The target is a YqcC-like domain-containing protein from Gammaproteobacteria.

Target sequence: MMHQQVAVLLSQIEIELKNLQLWSVVPPSAEALASQAPFCCDTMPLEHWLQFIFIPRMGALVEGRLPLPVSIAVCPIAEEAFAPVTEEKLKLINRIADLDQLLSGKRIQQSARC

Starting nanobody, numbered sequentially rather than by an antibody scheme: QVQLVESGGGLVQAGGSLRLSCAASGSVFSAIVMGWYRQAPGKQRELVAAILAGGPLPYADSVKGRFTISRDNAKNTVYLQMNSLKPGDTAVYYCNLKRWIGSSSESYWGQGTQVTVSS

Modelled complex:
């Protein structure tokens, strides 16, 4: 059940990234993906981390029916990375916050919910 | 246009070890998840281990502590070290590579390599 809900949210995050024209057709270099920094913040924007690292990792966990992380807080990072959080970005932010809430039971969101 | 070449399977006695290798060639780029699935006769295929740039994913409970996945990025090769093998590990092991390109994801499979653990 939780794995299915995560799969739906991952798909919705992908859709919102595409709607915002943040979905890239050019992947980051192997060097950029090897970053040791949190969220690869020294080598790529957050939308690339979401697309090329987070979604693939979460997708593999769902497909393999493996334990999902229970301590995540992506929404605060997303609000900082996508600042200012305009009305058009709220759908993306809300889907990320929904995922945080589903997995960790916590929702840390400063932007308007809707 | 991605080819996966598996090696390292075979027959081994219980308690023994094997190391599987999977070399990826062709248009292999960043943002991939590589891993191993296995399928025993009459059973569904199951994920054993997977790895991406951030390191290994959690292992299946049945192999945790006995199997280790690793990756040599320079060679686009993933390894599965299998220790303390049990007859229940007998299966065909398949290498899998999944990548995200544009709006789609692509999954590629190796031909499979037989691992047989005798008691």
């Amino acid at each position: 059940m939780m794995h299915q809900q995560v799969a739906v949210l991952l798909s919705q995050i992908e859709i919102e990234l595409k709607n915002l024209q943040l979905w890239s057709v050019v992947p980051p270099s192997a060097e950029a993906l090897a970053s040791q920094a949190p969220f690869c913040c020294d080598t790529m924007p957050l939308e690339h981390w979401l697309q090329f690292i987070f979604i693939p990792r979460m997708g593999a966990l769902v497909e393999g029916r493996l334990p999902l992380p229970v301590s995540i807080a992506v929404c605060p990072i997303a609000e900082e990375a996508f600042a200012p959080v305009t009305e058009e970005k709220l759908k993306l932010i809300n889907r990320i916050a929904d995922l945080d809430q589903l997995l960790s039971g916590k929702r840390i969101q400063q932007s308007a919910r809707c | 246009q991605v080819q996966l070449v598996e090696s390292g399977g075979g027959l081994v006695q219980a308690g023994g070890s094997l190391r599987l290798s999977c070399a990826a060639s062709g248009s292999v780029f960043s943002a991939i998840v590589m891993g191993w699935y296995r399928q025993a006769p009459g059973k569904q295929r199951e994920l054993v281990a997977a790895i991406l740039a951030g390191g290994p994913l959690p292992y299946a409970d049945s192999v945790k502590g006995r199997f280790t996945i690793s990756r040599d990025n320079a060679k686009n090769t993933v390894y599965l070290q299998m220790n303390s093998l049990k007859p229940g590990d007998t299966a065909v092991y398949y290498c899998n590579l999944k990548r995200w390109i544009g709006s789609s994801s692509e999954s590629y499979w190796g031909q499979g390599t037989q691992v047989t653990v005798s008691s």

All structures and effects described here are computed predictions, and none has been confirmed by experiment.

The first candidate, W100Y/S103T in CDR3, appears to improve predicted binding to the target. W100 rests against target P56. Y100 keeps that contact, extends to G59 and A60, and hydrogen bonds to E63 and the backbone of A60, as its hydroxyl allows. S103 only grazes target E14, whereas T103 hydrogen bonds to it through both side chain and backbone and, with its extra methyl group, lies against L10 and I55. Binder K98 loses its salt bridge to target E63. Either mutation could account for the gain, and both pass into the incumbent, the best design so far.

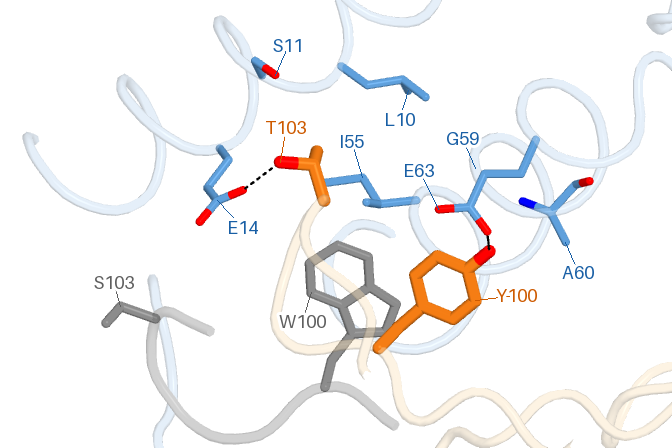
W100Y/S103T near target L10, E14, I55, A60 and E63, with old side chains in gray, new ones in orange and target residues in blue. Each close-up shows one of several predicted models, with close polar atoms joined by dashes; some don't hold up in repeat predictions, and the text doesn't count them.

In the presence of L57V/Y100K, predicted binding appears essentially unaffected. In CDR2, L57 touches target R57, A60, L61 and L66, while the shorter valine retains only L61. K100 keeps none of the tyrosine's contacts. The pose shifts, however, bringing binder I32 against target F52 and P56 and letting binder Y37 hydrogen bond to E63. These new contacts may offset the losses, so the tie does not show that either original residue is dispensable. The incumbent stays.

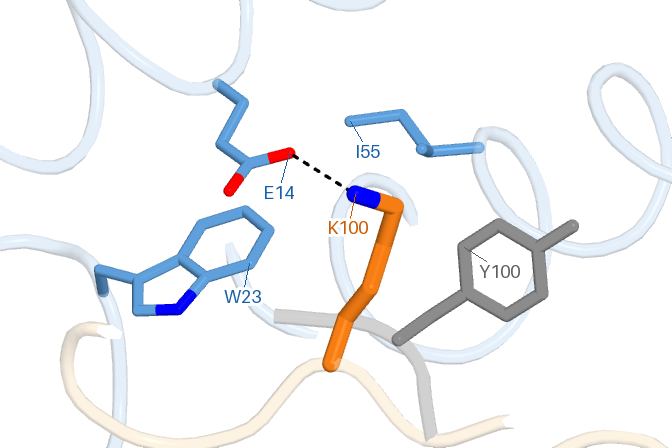
Y100K, with the old binder laid onto the new pose, near target E14, W23 and I55.

The binder is next changed by G55Q in CDR2, and the predicted result is enhanced binding. Glutamine, like the glycine before it, only brushes target R57. The difference lies nearby, where binder L52 gains contact with target I53 and P56. The benefit may therefore be indirect, with the replacement of a flexible glycine settling the loop against the target. Q55 joins the incumbent.

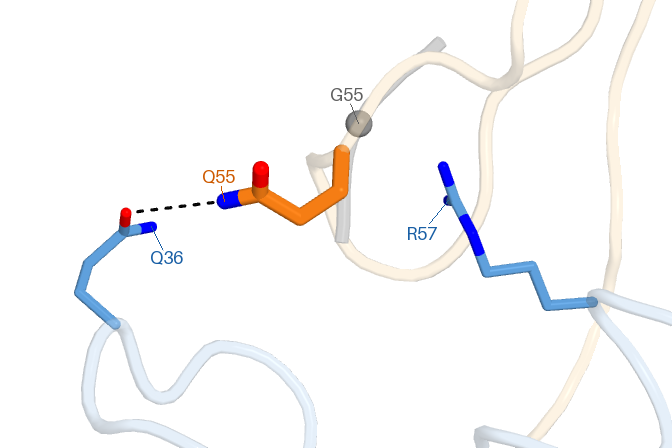
G55Q beside target Q36 and R57.

G102M in CDR3 appears to impair binding in the prediction. G102 sits lightly against target E14, W23 and I55. Methionine reaches A7, L10, S11 and I55 and adds a backbone hydrogen bond to E14, and binder K98 regains its salt bridge. But Y100 loses its bond to the target A60 backbone, T103 leaves target L10, and binder S30 leaves target P27. The long side chain seems to make its contacts at the expense of others, and it is dropped.

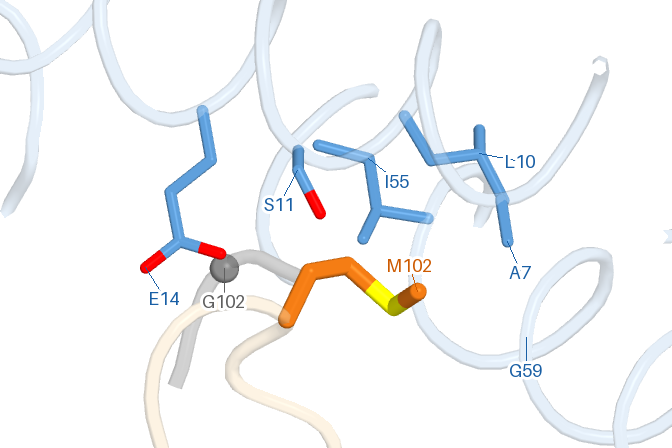
G102M, with the old binder laid onto the new pose, near target A7, L10, S11, E14 and I55.

With I101T in CDR3, computed binding appears unchanged. I101 has no consistent contact with the target, and threonine merely skims target E14. A position this uninvolved can plausibly take either a hydrophobic or a polar side chain. The incumbent keeps isoleucine.

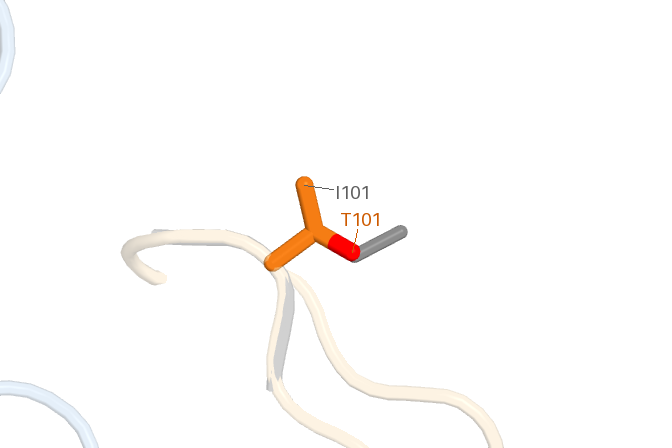
I101T, with no target residue close enough to be drawn.

The next candidate carries G102N, and the predicted consequence is weaker binding. Asparagine makes only glancing contact with target E14, K18 and W23, while Y100 loses its contact with target A60 and its hydrogen bond to E63. A hydrophobic and a polar replacement have now both disturbed the tyrosine, which suggests that the loop needs glycine's small size or backbone freedom here. G102 is retained.

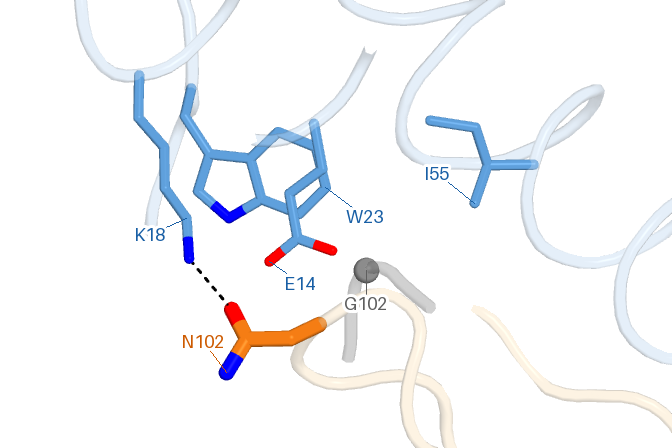
G102N near target E14, K18, W23 and I55.

L57E appears to impair predicted binding severely. The binder's leucine lies against R57, A60 and L61 on a target helix. With glutamate, the complex cannot be modelled reliably, so there are no new contacts to read. Although a carboxylate could in principle pair with target R57, a likely explanation is the cost of placing a charge against the nonpolar A60 and L61. The mutation is discarded.

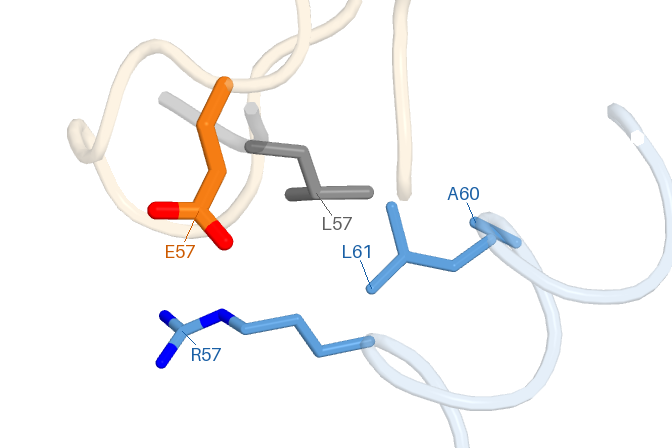
L57E beside target R57, A60 and L61.

In the presence of L52I in CDR2, modelled binding appears diminished. Both isomers touch target I53, P56 and R57, so the contacts do not explain the loss. Isoleucine branches closer to the backbone and may fit the same surface less comfortably. L52 stays.

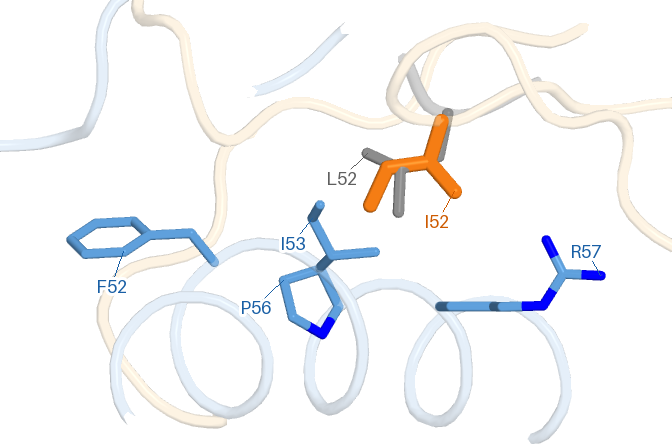
L52I among target F52, I53, P56 and R57.

The binder is changed by T103G, and what follows in the prediction is impaired binding. Glycine gives up the threonine's hydrogen bonds to target E14 and its contact with L10 and I55, remaining only loosely near E14, K18 and W23. Y100 also loses target G59 and its bond to the A60 backbone, and binder V33 leaves A60. The return of the K98 salt bridge does not compensate. Tested alone, T103 proves useful in the model, perhaps because it also steadies the rest of CDR3, and it is kept.

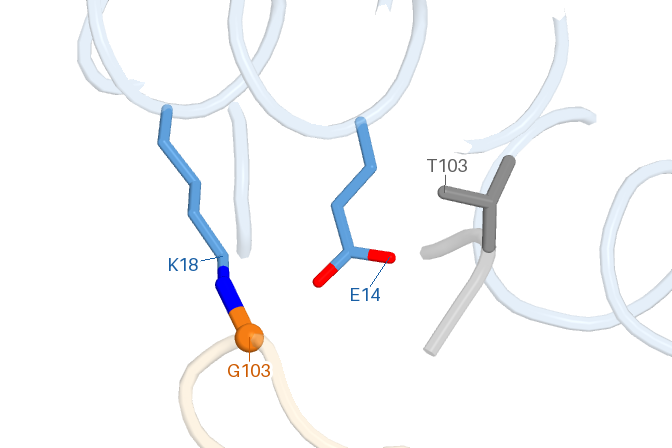
T103G, with the old binder laid onto the new pose, near target E14 and K18.

P58F, at the end of CDR2, appears to weaken predicted binding. Proline sits against target L61 and P67. Phenylalanine trades L61 for L66 while keeping P67, and the binder's framework residue L47 loses target G64. The ring suits this nonpolar patch chemically, but it may be too bulky, or the loop may miss proline's rigidity. The incumbent is unchanged.

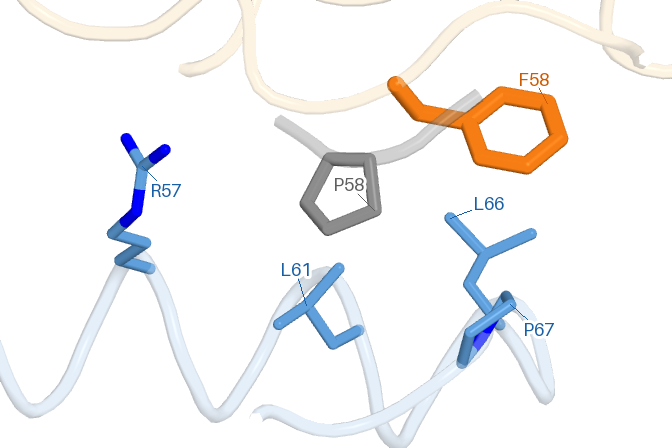
P58F near target R57, L61, L66 and P67.

With V33A/T103S, computed binding appears greatly diminished. Valine in CDR1 touches target A60, and threonine engages L10, E14 and I55, but neither smaller replacement holds a lasting contact. Y100 also loses target G59 and its hydrogen bonds to A60 and E63. Serine still has a hydroxyl, so the threonine's methyl group may help position it, although the effect cannot be separated from that of V33A. Neither mutation is kept.

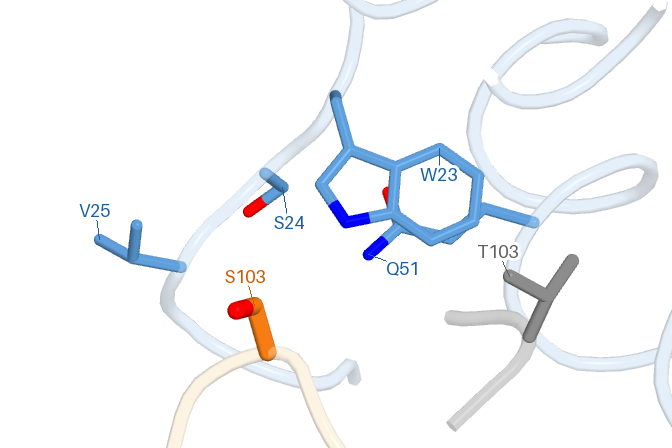
T103S, with the old binder laid onto the new pose, near target W23, S24, V25 and Q51.

The next candidate combines F29S/S30G/A53G/I101T across all three CDRs, and the predicted result is stronger binding. Binder positions 29 and 101 have no stable target contact before or after. S30 touches target P27 and hydrogen bonds to the P28 backbone, whereas G30 only skims P27 and L33. Binder A53 rests on target L33, whereas G53 lightly meets L33 and A34. The gain in contact is elsewhere, with binder A31 reaching target P56. Smaller side chains may let CDR1 settle closer, but no single mutation can be credited, and I101T alone was neutral earlier. All four enter the incumbent.

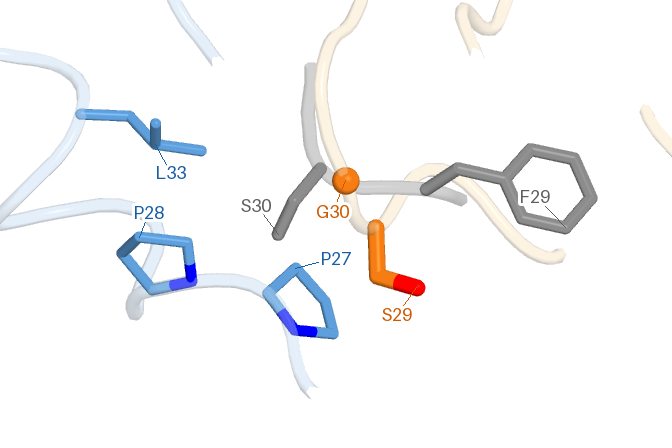
S30G and F29S near target P27, P28 and L33.

Q55E/P58V/G102R/T103R appears to impair predicted binding drastically. No dependable pose emerges, so only the original contacts can be assessed. Q55 lies lightly by target Q36 and R57, P58 meets L61 and P67, G102 skims the surface around W23, and T103 bonds to E14. Arginines might seem suited to that acidic residue, but they replace a glycine and a threonine that have each been sensitive to change. The loss cannot be assigned to one mutation, and the set is discarded.

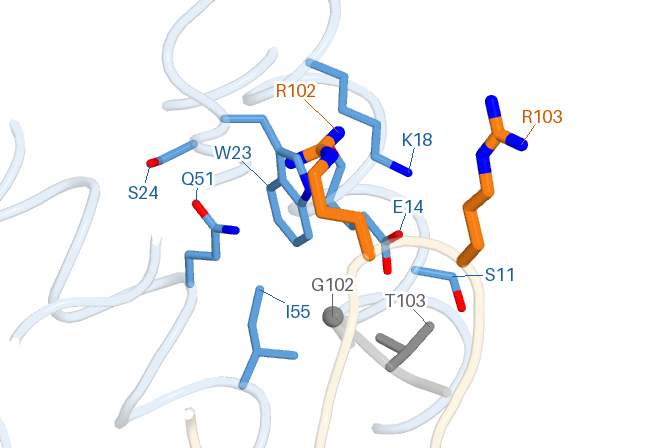
G102R/T103R, with the variant laid onto the earlier design's pose, near target S11, E14, K18, W23 and I55.

In the presence of L57I, modelled binding appears sharply reduced. Isoleucine touches target R57 and L61 just as leucine does. Binder L52 gains a backbone hydrogen bond to target R57, and Y100 loses contact with A60. These small changes do not explain so large a drop. Branching near the backbone is not a sufficient explanation either, since valine was tolerated, albeit with Y100K and a shifted pose. L57 remains.

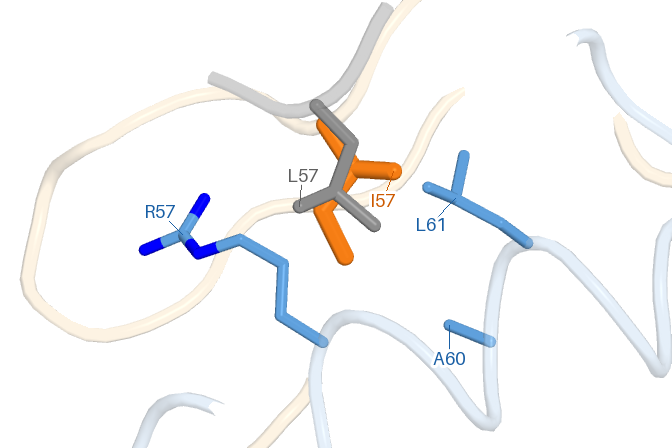
L57I beside target R57, A60 and L61.

The binder is changed by P58W/G102N, and a large loss of binding is predicted. The model finds no convincing placement for this candidate. Tryptophan puts a bulky ring where proline meets target L61 and P67, and asparagine replaces the glycine near target E14 and W23. P58F and G102N were each unfavorable alone, so both changes may contribute here. Neither is carried forward.

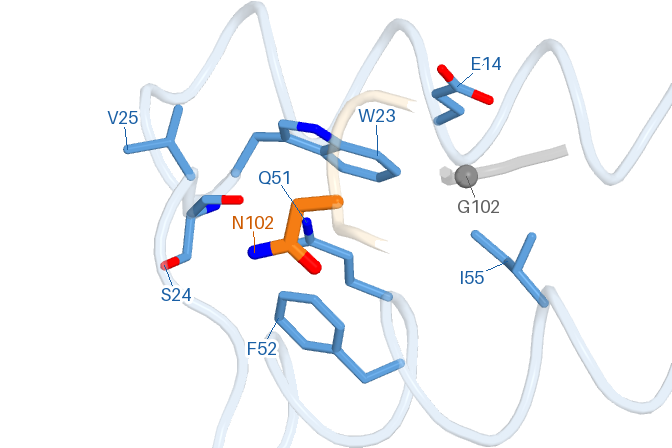
G102N, with the variant laid onto the earlier design's pose, near target E14, W23, F52 and I55.

L52F/Y100I appears to impair predicted binding heavily. The binder's new phenylalanine keeps target I53 and P56 but loses R57. I100 retains only target P56 and has no hydroxyl to sustain the tyrosine's bonds to A60 and E63. Binder A31 exchanges target P56 for L33, V33 leaves A60, and T103 leaves L10. A restored K98 salt bridge and a backbone hydrogen bond from G102 to target W23 do not make up the difference. Losing the tyrosine is a plausible cause, though L52F may share in it. The incumbent stands.

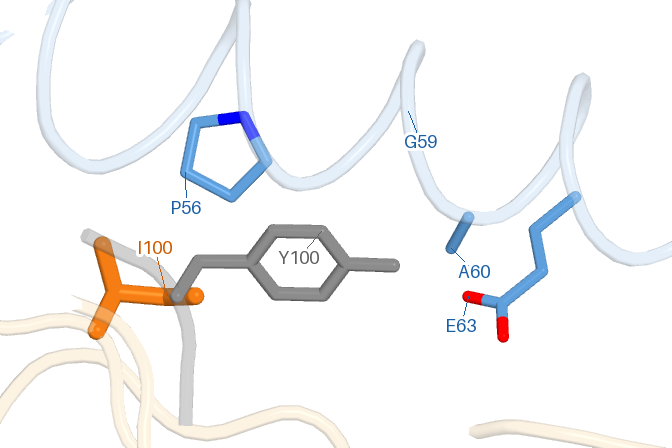
Y100I near target P56, G59, A60 and E63.

The best design overall carries F29S/S30G/A53G/G55Q/W100Y/I101T/S103T. It is predicted to bind far better than the starting nanobody, with moderate confidence in the modelled interface.

Final sequence: QVQLVESGGGLVQAGGSLRLSCAASGSVSGAIVMGWYRQAPGKQRELVAAILGGQPLPYADSVKGRFTISRDNAKNTVYLQMNSLKPGDTAVYYCNLKRYTGTSSESYWGQGTQVTVSS

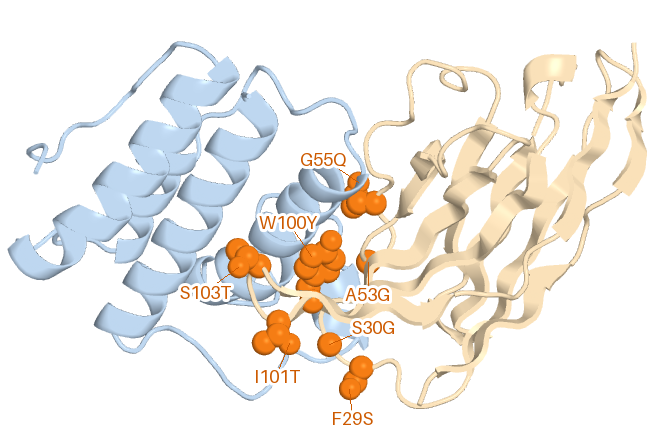
The whole final complex, with the target in pale blue, the binder in pale orange and side chains that differ from the start as orange spheres.

The predictions favor a binder that covers the target's helical stretch from F52 to G64 with modest nonpolar side chains and well-placed hydroxyls. In CDR3, they favor tyrosine at 100, lying along target P56, G59 and A60 and bonding to E63 and the A60 backbone, and threonine at 103, bonding to target E14 beside L10 and I55. Glycine is preferred between them at 102, position 101 accepts isoleucine or threonine, and S105 adds a hydrogen bond to target E63.

In CDR2, the predictions favor leucine at 52 against target I53, P56 and R57, leucine at 57 against R57 and L61, proline at 58 against L61 and P67, and glutamine over glycine at 55. Binder A31, V33 and L47 extend the nonpolar contact to target F52, P56, A60, G64 and L66. Small residues at binder positions 29, 30 and 53 are supported only as a group.

The changes to avoid, on these predictions, are glutamate at binder 57, isoleucine at 52 or 57, aromatic rings at 58, larger residues at 102 and smaller ones at 103. Extra contacts, including the K98 salt bridge, do not appear to pay when they come with a loosening of Y100 or T103.